# Shaping an antibody against a mycobacterial DUF5753 protein

The binder, an antibody Fv, covers two helical stretches of the target together with neighbouring loops and strands. This surface belongs to a DUF5753 domain-containing protein from Mycobacterium, possibly shown here as a single domain. Nothing is measured: every structure and binding effect is a model's prediction.

Target: MNTLTAQQLVNAITDAGLPVPGSHDVSGLRCPQVGCLDDIESDTISVMTFPSTGRAELYAGSIPDMFQIANVVVRFDASVPPGNRRSYETVLARTLE

Starting binder: VH: EVKLLESGPGLVAPSESLSITCTISGFSLTSYAVSWIRQPPGKGLEWLGVIGYNDNTYFNSLFKSRLSITRDNSKSQVFLEMDSLQTDDTAMYYCAKHNGGEMLAYWGQGTSVTVSS VL: EIVMTQSPKFMSTSIGDRVNITCKATQNINNFVTWYQQKPGQSPQALIFLATNRYTGVPARFTGSGSGTDFTLTINNVKSEDLADYFCLQDYSDQLTFGSGTKLEIK

Backbone model:
Amino acid sequence: MNTLTAQQLVNAITDAGLPVPGSHDVSGLRCPQVGCLDDIESDTISVMTFPSTGRAELYAGSIPDMFQIANVVVRFDASVPPGNRRSYETVLARTLE
Amino acid sequence: EVKLLESGPGLVAPSESLSITCTISGFSLTSYAVSWIRQPPGKGLEWLGVIGYNDNTYFNSLFKSRLSITRDNSKSQVFLEMDSLQTDDTAMYYCAKHNGGEMLAYWGQGTSVTVSS
Amino acid sequence: EIVMTQSPKFMSTSIGDRVNITCKATQNINNFVTWYQQKPGQSPQALIFLATNRYTGVPARFTGSGSGTDFTLTINNVKSEDLADYFCLQDYSDQLTFGSGTKLEIK
């Protein structure tokens, strides 16, 4: 399965004009404990990718304020209003088509 | 405290169906996935399938045509059904909880199923 | 299908020894390996997840190592209670597969 990286997904989000301030790669710190392939954390969202949709689903259920699509799990910071979250979800869905 | 307990029929005739219930406590099925695993006597472990937080199921491809996994969140129960049992389906059957990225972190004690005339 | 080839199948060792149990995957699975211990008459218990991380309560004498295709469970200073079967599991794909197991006996 060829899939985009967490950084590529963040790039697609910023290219669409949505804020991802303070983004940084935490893959080396988080993925050895979580089982992700990569993990980009920011002030608005955190984006993780997994080796499969099933693996992402095993993790996603334990995460509050999350959106899971395909092998990707996104967590929204509490500061992001629910109405604004749909814009991020729409960009991710379009990008992963 | 996380607990899982399997309950099954013990003895099943060949060609019949198997139904096993996994009763859980200490966690929510809407947050954590549960897998089924079996172990034939004196042999290794075989993963059968999983039901996730969102009711999505994944099955071992070798068993997929014969398996169904369902759950009742209000009763804290997960159900395994397997059709067309043969003698080589004799095994100890386990349910186990996934802990996010920690695979099969907590296991039940298992229930023995014998397939015999 | 990802096959996990586990060796040795059987090992007899003495208290205080160091034991290595290996699993080899048929393809790169990064670090998606979990190790389990099954004592006689008991259900399996998790030891190591994601190749190197000990589950809570697992003694420090159990260590996991490896990445890619080759993985090792090491038991340092073997104790009598380590008499068990040991299994690896790959969880890289949505088709979970176990190694065939290693039976460890204590002399």

HC and LC mark the binder's heavy and light chains, each numbered sequentially; unprefixed residues are the target's. Each candidate is compared with the parent, the best design so far.

## HC Ser31→Thr, LC Phe49→Ile, LC Asp94→Ile

Problem: HC Ser31 in CDR-H1 hydrogen-bonds to Ser62, backbone to backbone. Framework LC Phe49 grazes Gln33, and LC Asp94 in CDR-L3 grazes Ser52. Are these substitutions a good idea?

Solution: A bad idea; predicted binding drops sharply. No reliable pose emerges, and the parent's contacts do not reveal which substitution is responsible.

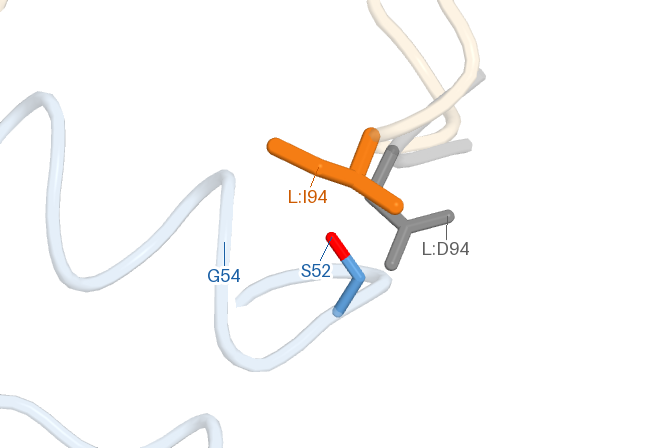
LC Asp94→Ile, overlaid on the parent's pose near Ser52 and Gly54, with the old side chain gray, the new orange and target residues blue. Each close-up shows one of several predicted models, with close polar atoms joined by dashes; a bond that most other predictions lack is treated as absent in the text.

## HC Tyr58→Leu

Problem: HC Tyr58 in CDR-H2 rests on Gly54 and Glu57 and hydrogen-bonds to the latter. What happens if leucine is introduced?

Solution: Predicted binding decreases steeply, and the model cannot place the antibody confidently. Leucine has neither a flat ring nor a side-chain donor for Glu57, which may explain the loss.

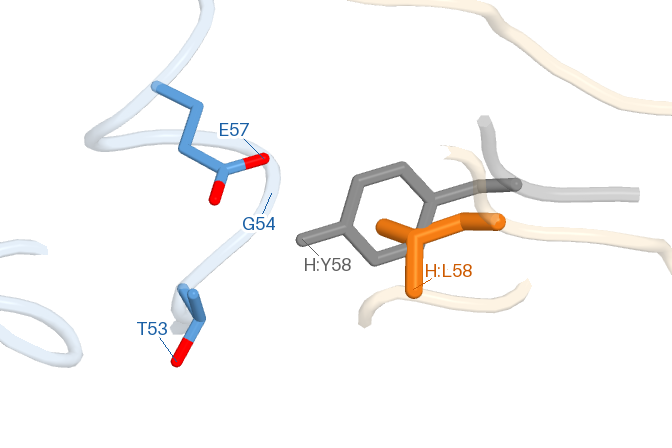
HC Tyr58→Leu with Thr53, Gly54 and Glu57.

## LC Phe49→Leu, LC Asp91→Leu, LC Tyr92→Asn

Problem: LC Phe49 skims Gln33. In CDR-L3, LC Asp91 forms a salt bridge and a backbone hydrogen bond with Arg55, while LC Tyr92 lies against Pro51. How would you sum up this candidate's effect?

Solution: A large predicted decline, with no dependable pose. Removing the charge partner of Arg55 is a plausible cause, although either accompanying substitution could contribute.

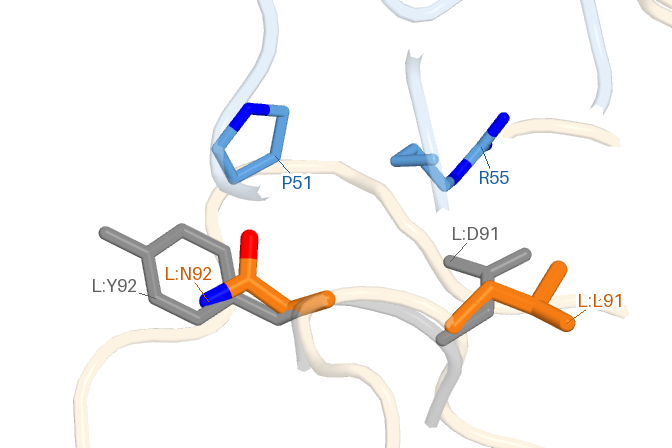
LC Asp91→Leu and LC Tyr92→Asn, overlaid on the parent's pose beside Pro51 and Arg55.

## LC Leu50→Gln, LC Asp94→Ser

Problem: LC Leu50 in CDR-L2 covers Gln33, Val34 and Gly35, while LC Asp94 brushes Ser52. Good or bad for binding?

Solution: Very bad, the model predicts, and the pose is uncertain. Glutamine may suit this partly nonpolar patch poorly, but its effect cannot be separated from losing the aspartate.

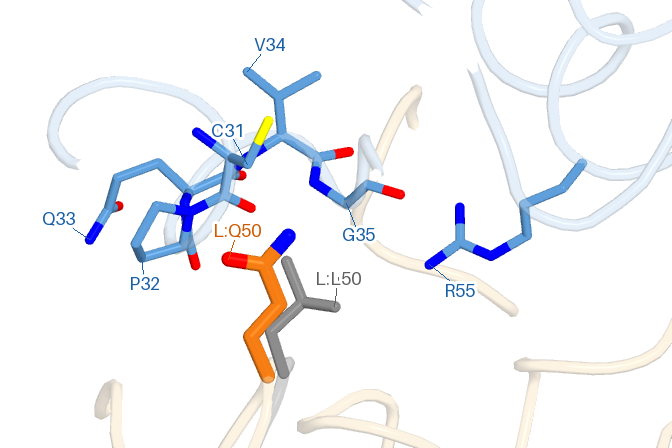
LC Leu50→Gln, overlaid on the parent's pose near Gln33, Val34 and Gly35.

## LC Asn31→Leu

Problem: LC Asn31 in CDR-L1 just reaches Pro32. Does leucine improve binding, or is it a liability?

Solution: Neither; it is predicted to be about neutral, so the parent stays. Leucine settles against Pro32, but this extra nonpolar contact apparently adds little.

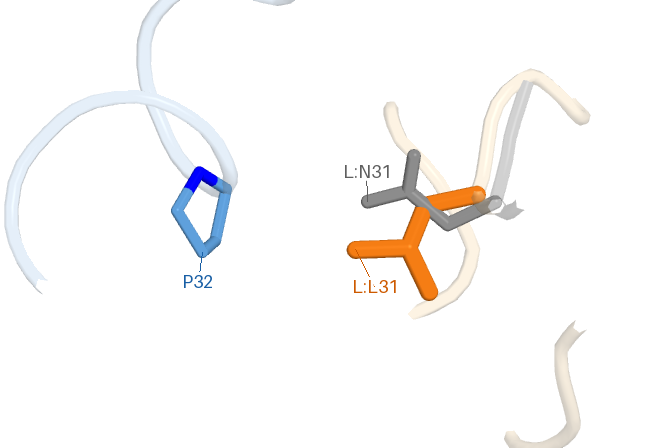
LC Asn31→Leu beside Pro32.

## LC Phe32→Ile

Problem: LC Phe32 in CDR-L1 contacts Gly35, Pro51 and Arg55. Is isoleucine a good idea or a bad one?

Solution: A bad idea; predicted affinity falls. Isoleucine keeps Gly35 and Pro51 but loses Arg55. Aromatic rings can lie against arginine's flat, charged group, which the shorter, branched side chain probably cannot reach.

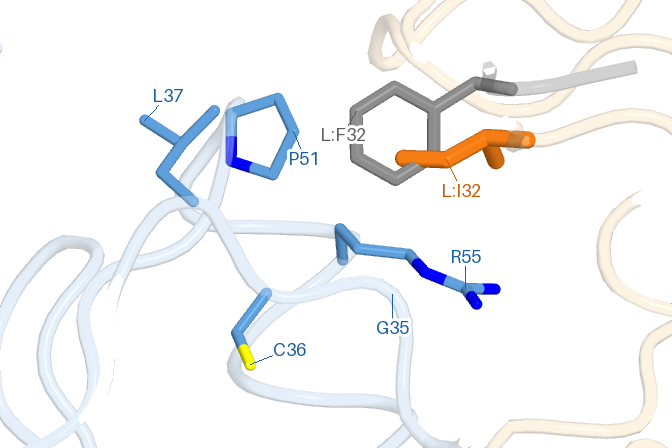
LC Phe32→Ile with Gly35, Pro51 and Arg55.

## LC Leu96→Tyr

Problem: LC Leu96 in CDR-L3 has no consistent target contact. What happens when it becomes tyrosine?

Solution: Predicted binding increases, and this candidate becomes the parent. LC Tyr96 lightly touches Leu58. So faint a contact hardly explains the gain; the larger ring may also brace the binder's own loops.

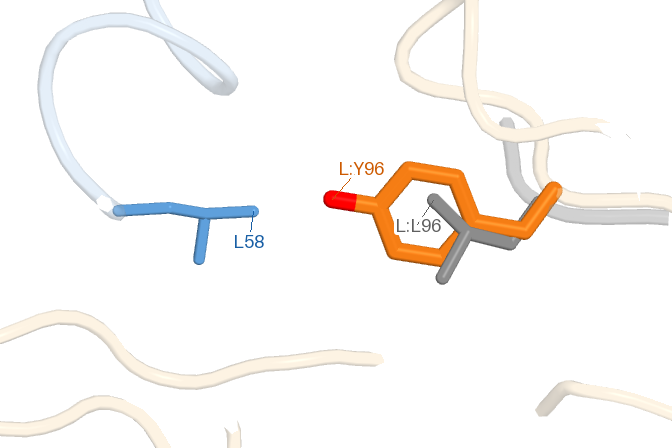
LC Leu96→Tyr near Leu58.

## HC Tyr58→His, LC Asn30→Arg

Problem: HC Tyr58 lies on Gly54 and Glu57, hydrogen-bonding to the glutamate. LC Asn30 in CDR-L1 grazes Leu37. What is the consequence, in brief?

Solution: A predicted improvement, so both substitutions carry forward. HC His58 keeps the Gly54 contact and the Glu57 hydrogen bond, though it no longer packs against Glu57. LC Arg30 leans on Leu37. Neither earns the credit alone, but the contrast with leucine suggests that HC position 58 suits a hydrogen-bonding ring.

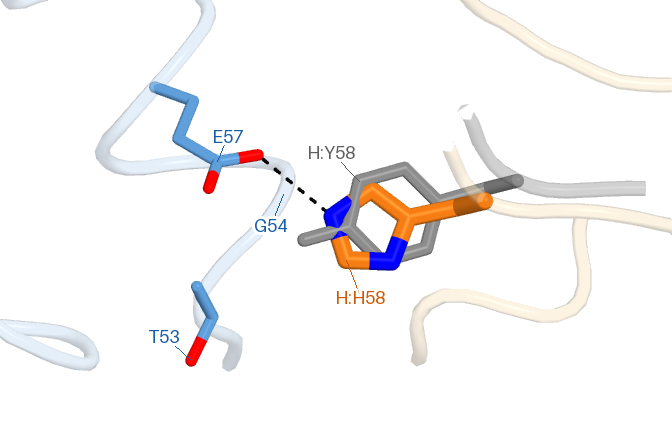
HC Tyr58→His with Thr53, Gly54 and Glu57.

## LC Leu50→Phe

Problem: In the current parent, LC Leu50 sits against Gln33 and Gly35. Is phenylalanine good or bad here?

Solution: Bad for predicted binding. The ring additionally reaches Pro32, Val34 and Arg55, yet LC Asn53 loses its hydrogen bond to Gln33. The bulk may disturb the local fit, so touching more of the target need not help.

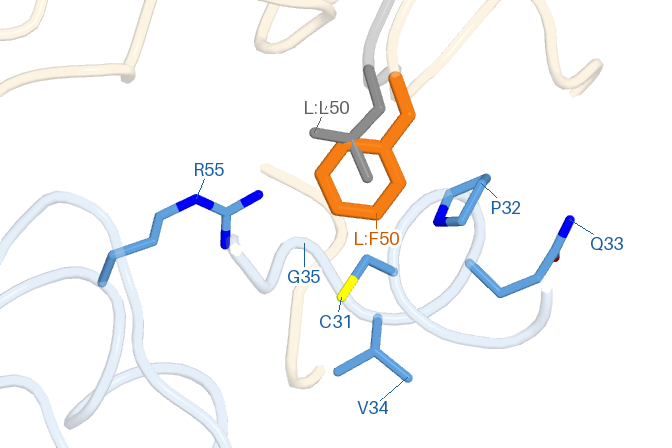
LC Leu50→Phe among Pro32, Gln33, Val34, Gly35 and Arg55.

## HC Tyr53→His, LC Asp91→Thr

Problem: HC Tyr53 in CDR-H2 spans Glu57, Ala60 and Gly61 and hydrogen-bonds to Gln68. LC Asp91 nestles against Arg55 in a salt bridge. Improvement or liability?

Solution: A severe predicted liability, leaving no trustworthy pose. Histidine is shorter than tyrosine and threonine is uncharged, so either substitution could break an anchor.

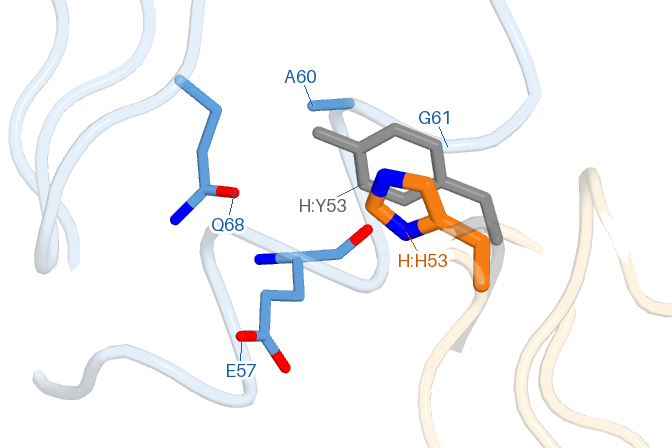
HC Tyr53→His with Glu57, Ala60, Gly61 and Gln68.

## HC Thr30→Asn, LC Phe32→Tyr, LC Asp91→Tyr

Problem: HC Thr30 in CDR-H1 skims Gly61. LC Phe32 contacts Gly35, Leu37, Pro51 and Arg55, and LC Asp91 pairs with that arginine. Is this combination a good idea?

Solution: A bad idea; computed binding plunges and the placement is unresolved. The substitutions remove the charge opposite Arg55 and may crowd it, though their individual effects are unknown.

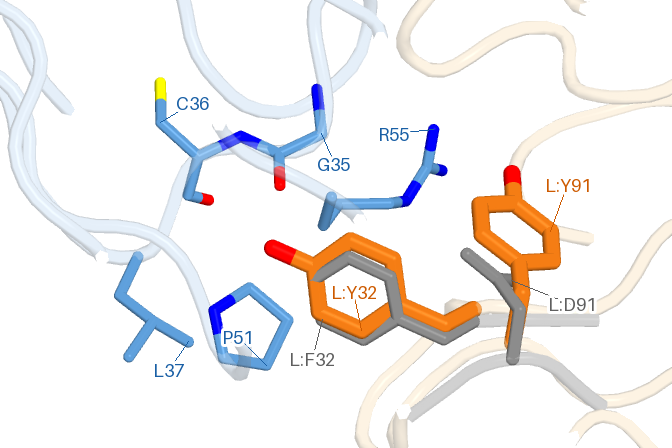
LC Phe32→Tyr and LC Asp91→Tyr, overlaid on the parent's pose near Gly35, Leu37, Pro51 and Arg55.

## HC Gly52→Met, HC Gly101→Pro, LC Ser93→Thr

Problem: HC Gly52 in CDR-H2 makes no lasting target contact. HC Gly101 in CDR-H3 hydrogen-bonds to Arg55 through its backbone, and LC Ser93 in CDR-L3 brushes Ser52. What happens with all three replaced?

Solution: Binding is predicted to increase, giving a new parent. HC Met52 meets Gly54, Glu57 and Leu58. HC Pro101 retains the backbone bond and adds contact with Gln33 and Val34, while LC Thr93 still only brushes Ser52. LC Asn53 loses its Gln33 bond, and LC Asp91 stops packing against Arg55 but keeps the salt bridge. Filling space and stiffening CDR-H3 may outweigh these losses, though no substitution is isolated.

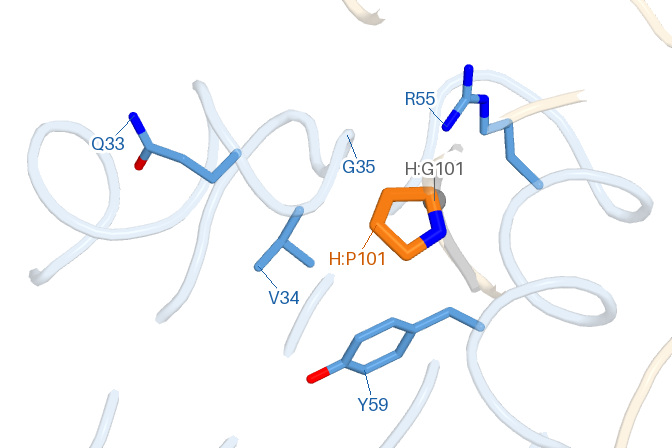
HC Gly101→Pro with Gln33, Val34 and Arg55.

## HC Gly100→Lys, LC Asp91→Ser

Problem: HC Gly100 in CDR-H3 grazes Leu58, and LC Asp91 holds the salt bridge to Arg55. In short, what follows?

Solution: A steep predicted decline, without a credible pose. Serine cannot balance the arginine's charge, and lysine adds bulk and positive charge near Leu58. Either could be responsible.

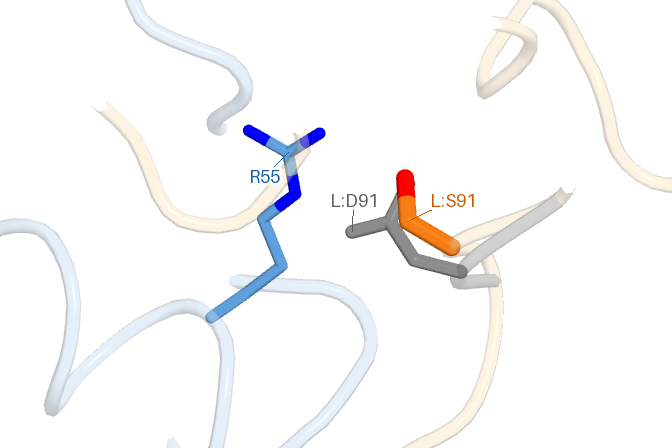
LC Asp91→Ser, overlaid on the parent's pose beside Arg55.

## LC Thr93→Arg

Problem: LC Thr93 makes glancing contact with Ser52. Is arginine good or bad for binding?

Solution: Neither; predicted binding holds about steady, and threonine stays. LC Arg93 lies along Pro51 and Ser52, LC Leu50 regains Val34, and LC Asp91 regains a backbone bond to Arg55. However, HC Pro101 loses its bond to Arg55 and HC Met103 its packing there. The gains and losses seem to cancel.

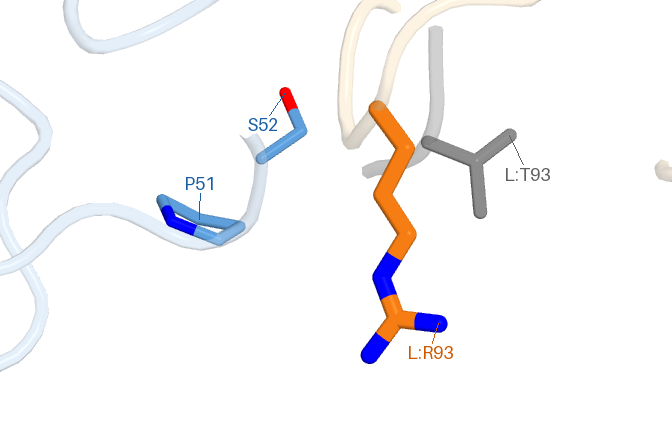
LC Thr93→Arg with Pro51 and Ser52.

## HC Gly100→Met, LC Asp94→Leu, LC Tyr96→Lys

Problem: HC Gly100 and LC Tyr96 each skim Leu58. LC Asp94 now hydrogen-bonds to Ser52 and the Gly54 backbone. Do these substitutions improve binding, or are they a liability?

Solution: They are a major predicted liability, and the antibody adopts a different pose. HC Met100 contacts Leu58 and Tyr59, LC Leu94 touches Gln33, and LC Lys96 hydrogen-bonds to Gln33. Losing the aspartate's bonds may contribute, but the rearrangement obscures individual effects.

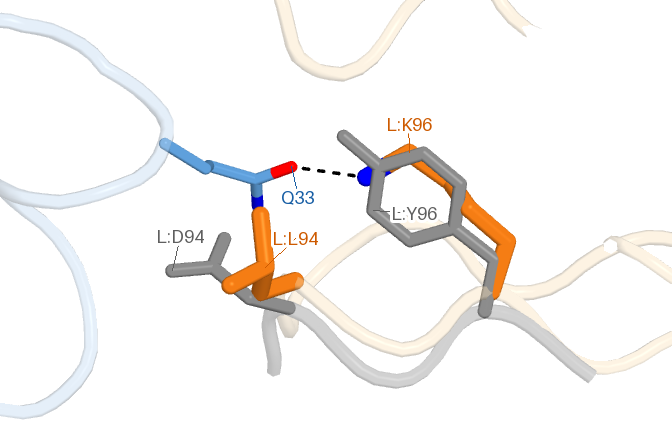
LC Asp94→Leu and LC Tyr96→Lys near Gln33, with the parent overlaid on the new pose.

## The resulting design

The best design carries HC Gly52→Met, HC Tyr58→His, HC Gly101→Pro, LC Asn30→Arg, LC Ser93→Thr and LC Leu96→Tyr. Its interface is confidently modelled, and it is predicted to bind far better than the starting antibody.

Final binder: VH: EVKLLESGPGLVAPSESLSITCTISGFSLTSYAVSWIRQPPGKGLEWLGVIMYNDNTHFNSLFKSRLSITRDNSKSQVFLEMDSLQTDDTAMYYCAKHNGPEMLAYWGQGTSVTVSS VL: EIVMTQSPKFMSTSIGDRVNITCKATQNIRNFVTWYQQKPGQSPQALIFLATNRYTGVPARFTGSGSGTDFTLTINNVKSEDLADYFCLQDYTDQYTFGSGTKLEIK

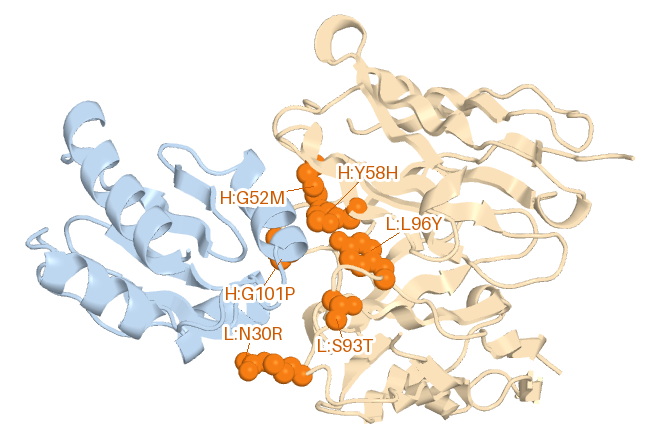
The final complex, with the target pale blue, the binder pale orange and side chains that differ from the start as orange spheres.

## What this target wants

Around Arg55, the predictions favor an aromatic ring at LC position 32 and a negative charge at LC position 91. Every candidate replacing LC Asp91 fares far worse, although each includes other substitutions. The same pattern and caveat apply to LC Asp94, which bonds to Ser52 and Gly54.

At Glu57, they favor a hydrogen-bonding ring at HC position 58, alongside HC Asn56, with HC Tyr53 reaching across to Gln68. The best model covers Leu58 with HC Met52, HC His98 and HC Met103, and places LC Tyr96 nearby. It meets the Gln33 patch with compact, nonpolar LC Leu50 and HC Pro101, and Leu37 with LC Arg30 and LC Phe32.

The predictions discourage leucine at HC position 58, isoleucine at LC position 32, phenylalanine at LC position 50 and, less certainly, long side chains at HC position 100. LC positions 31 and 93 tolerate the replacements tried, but their added contacts bring no clear predicted gain.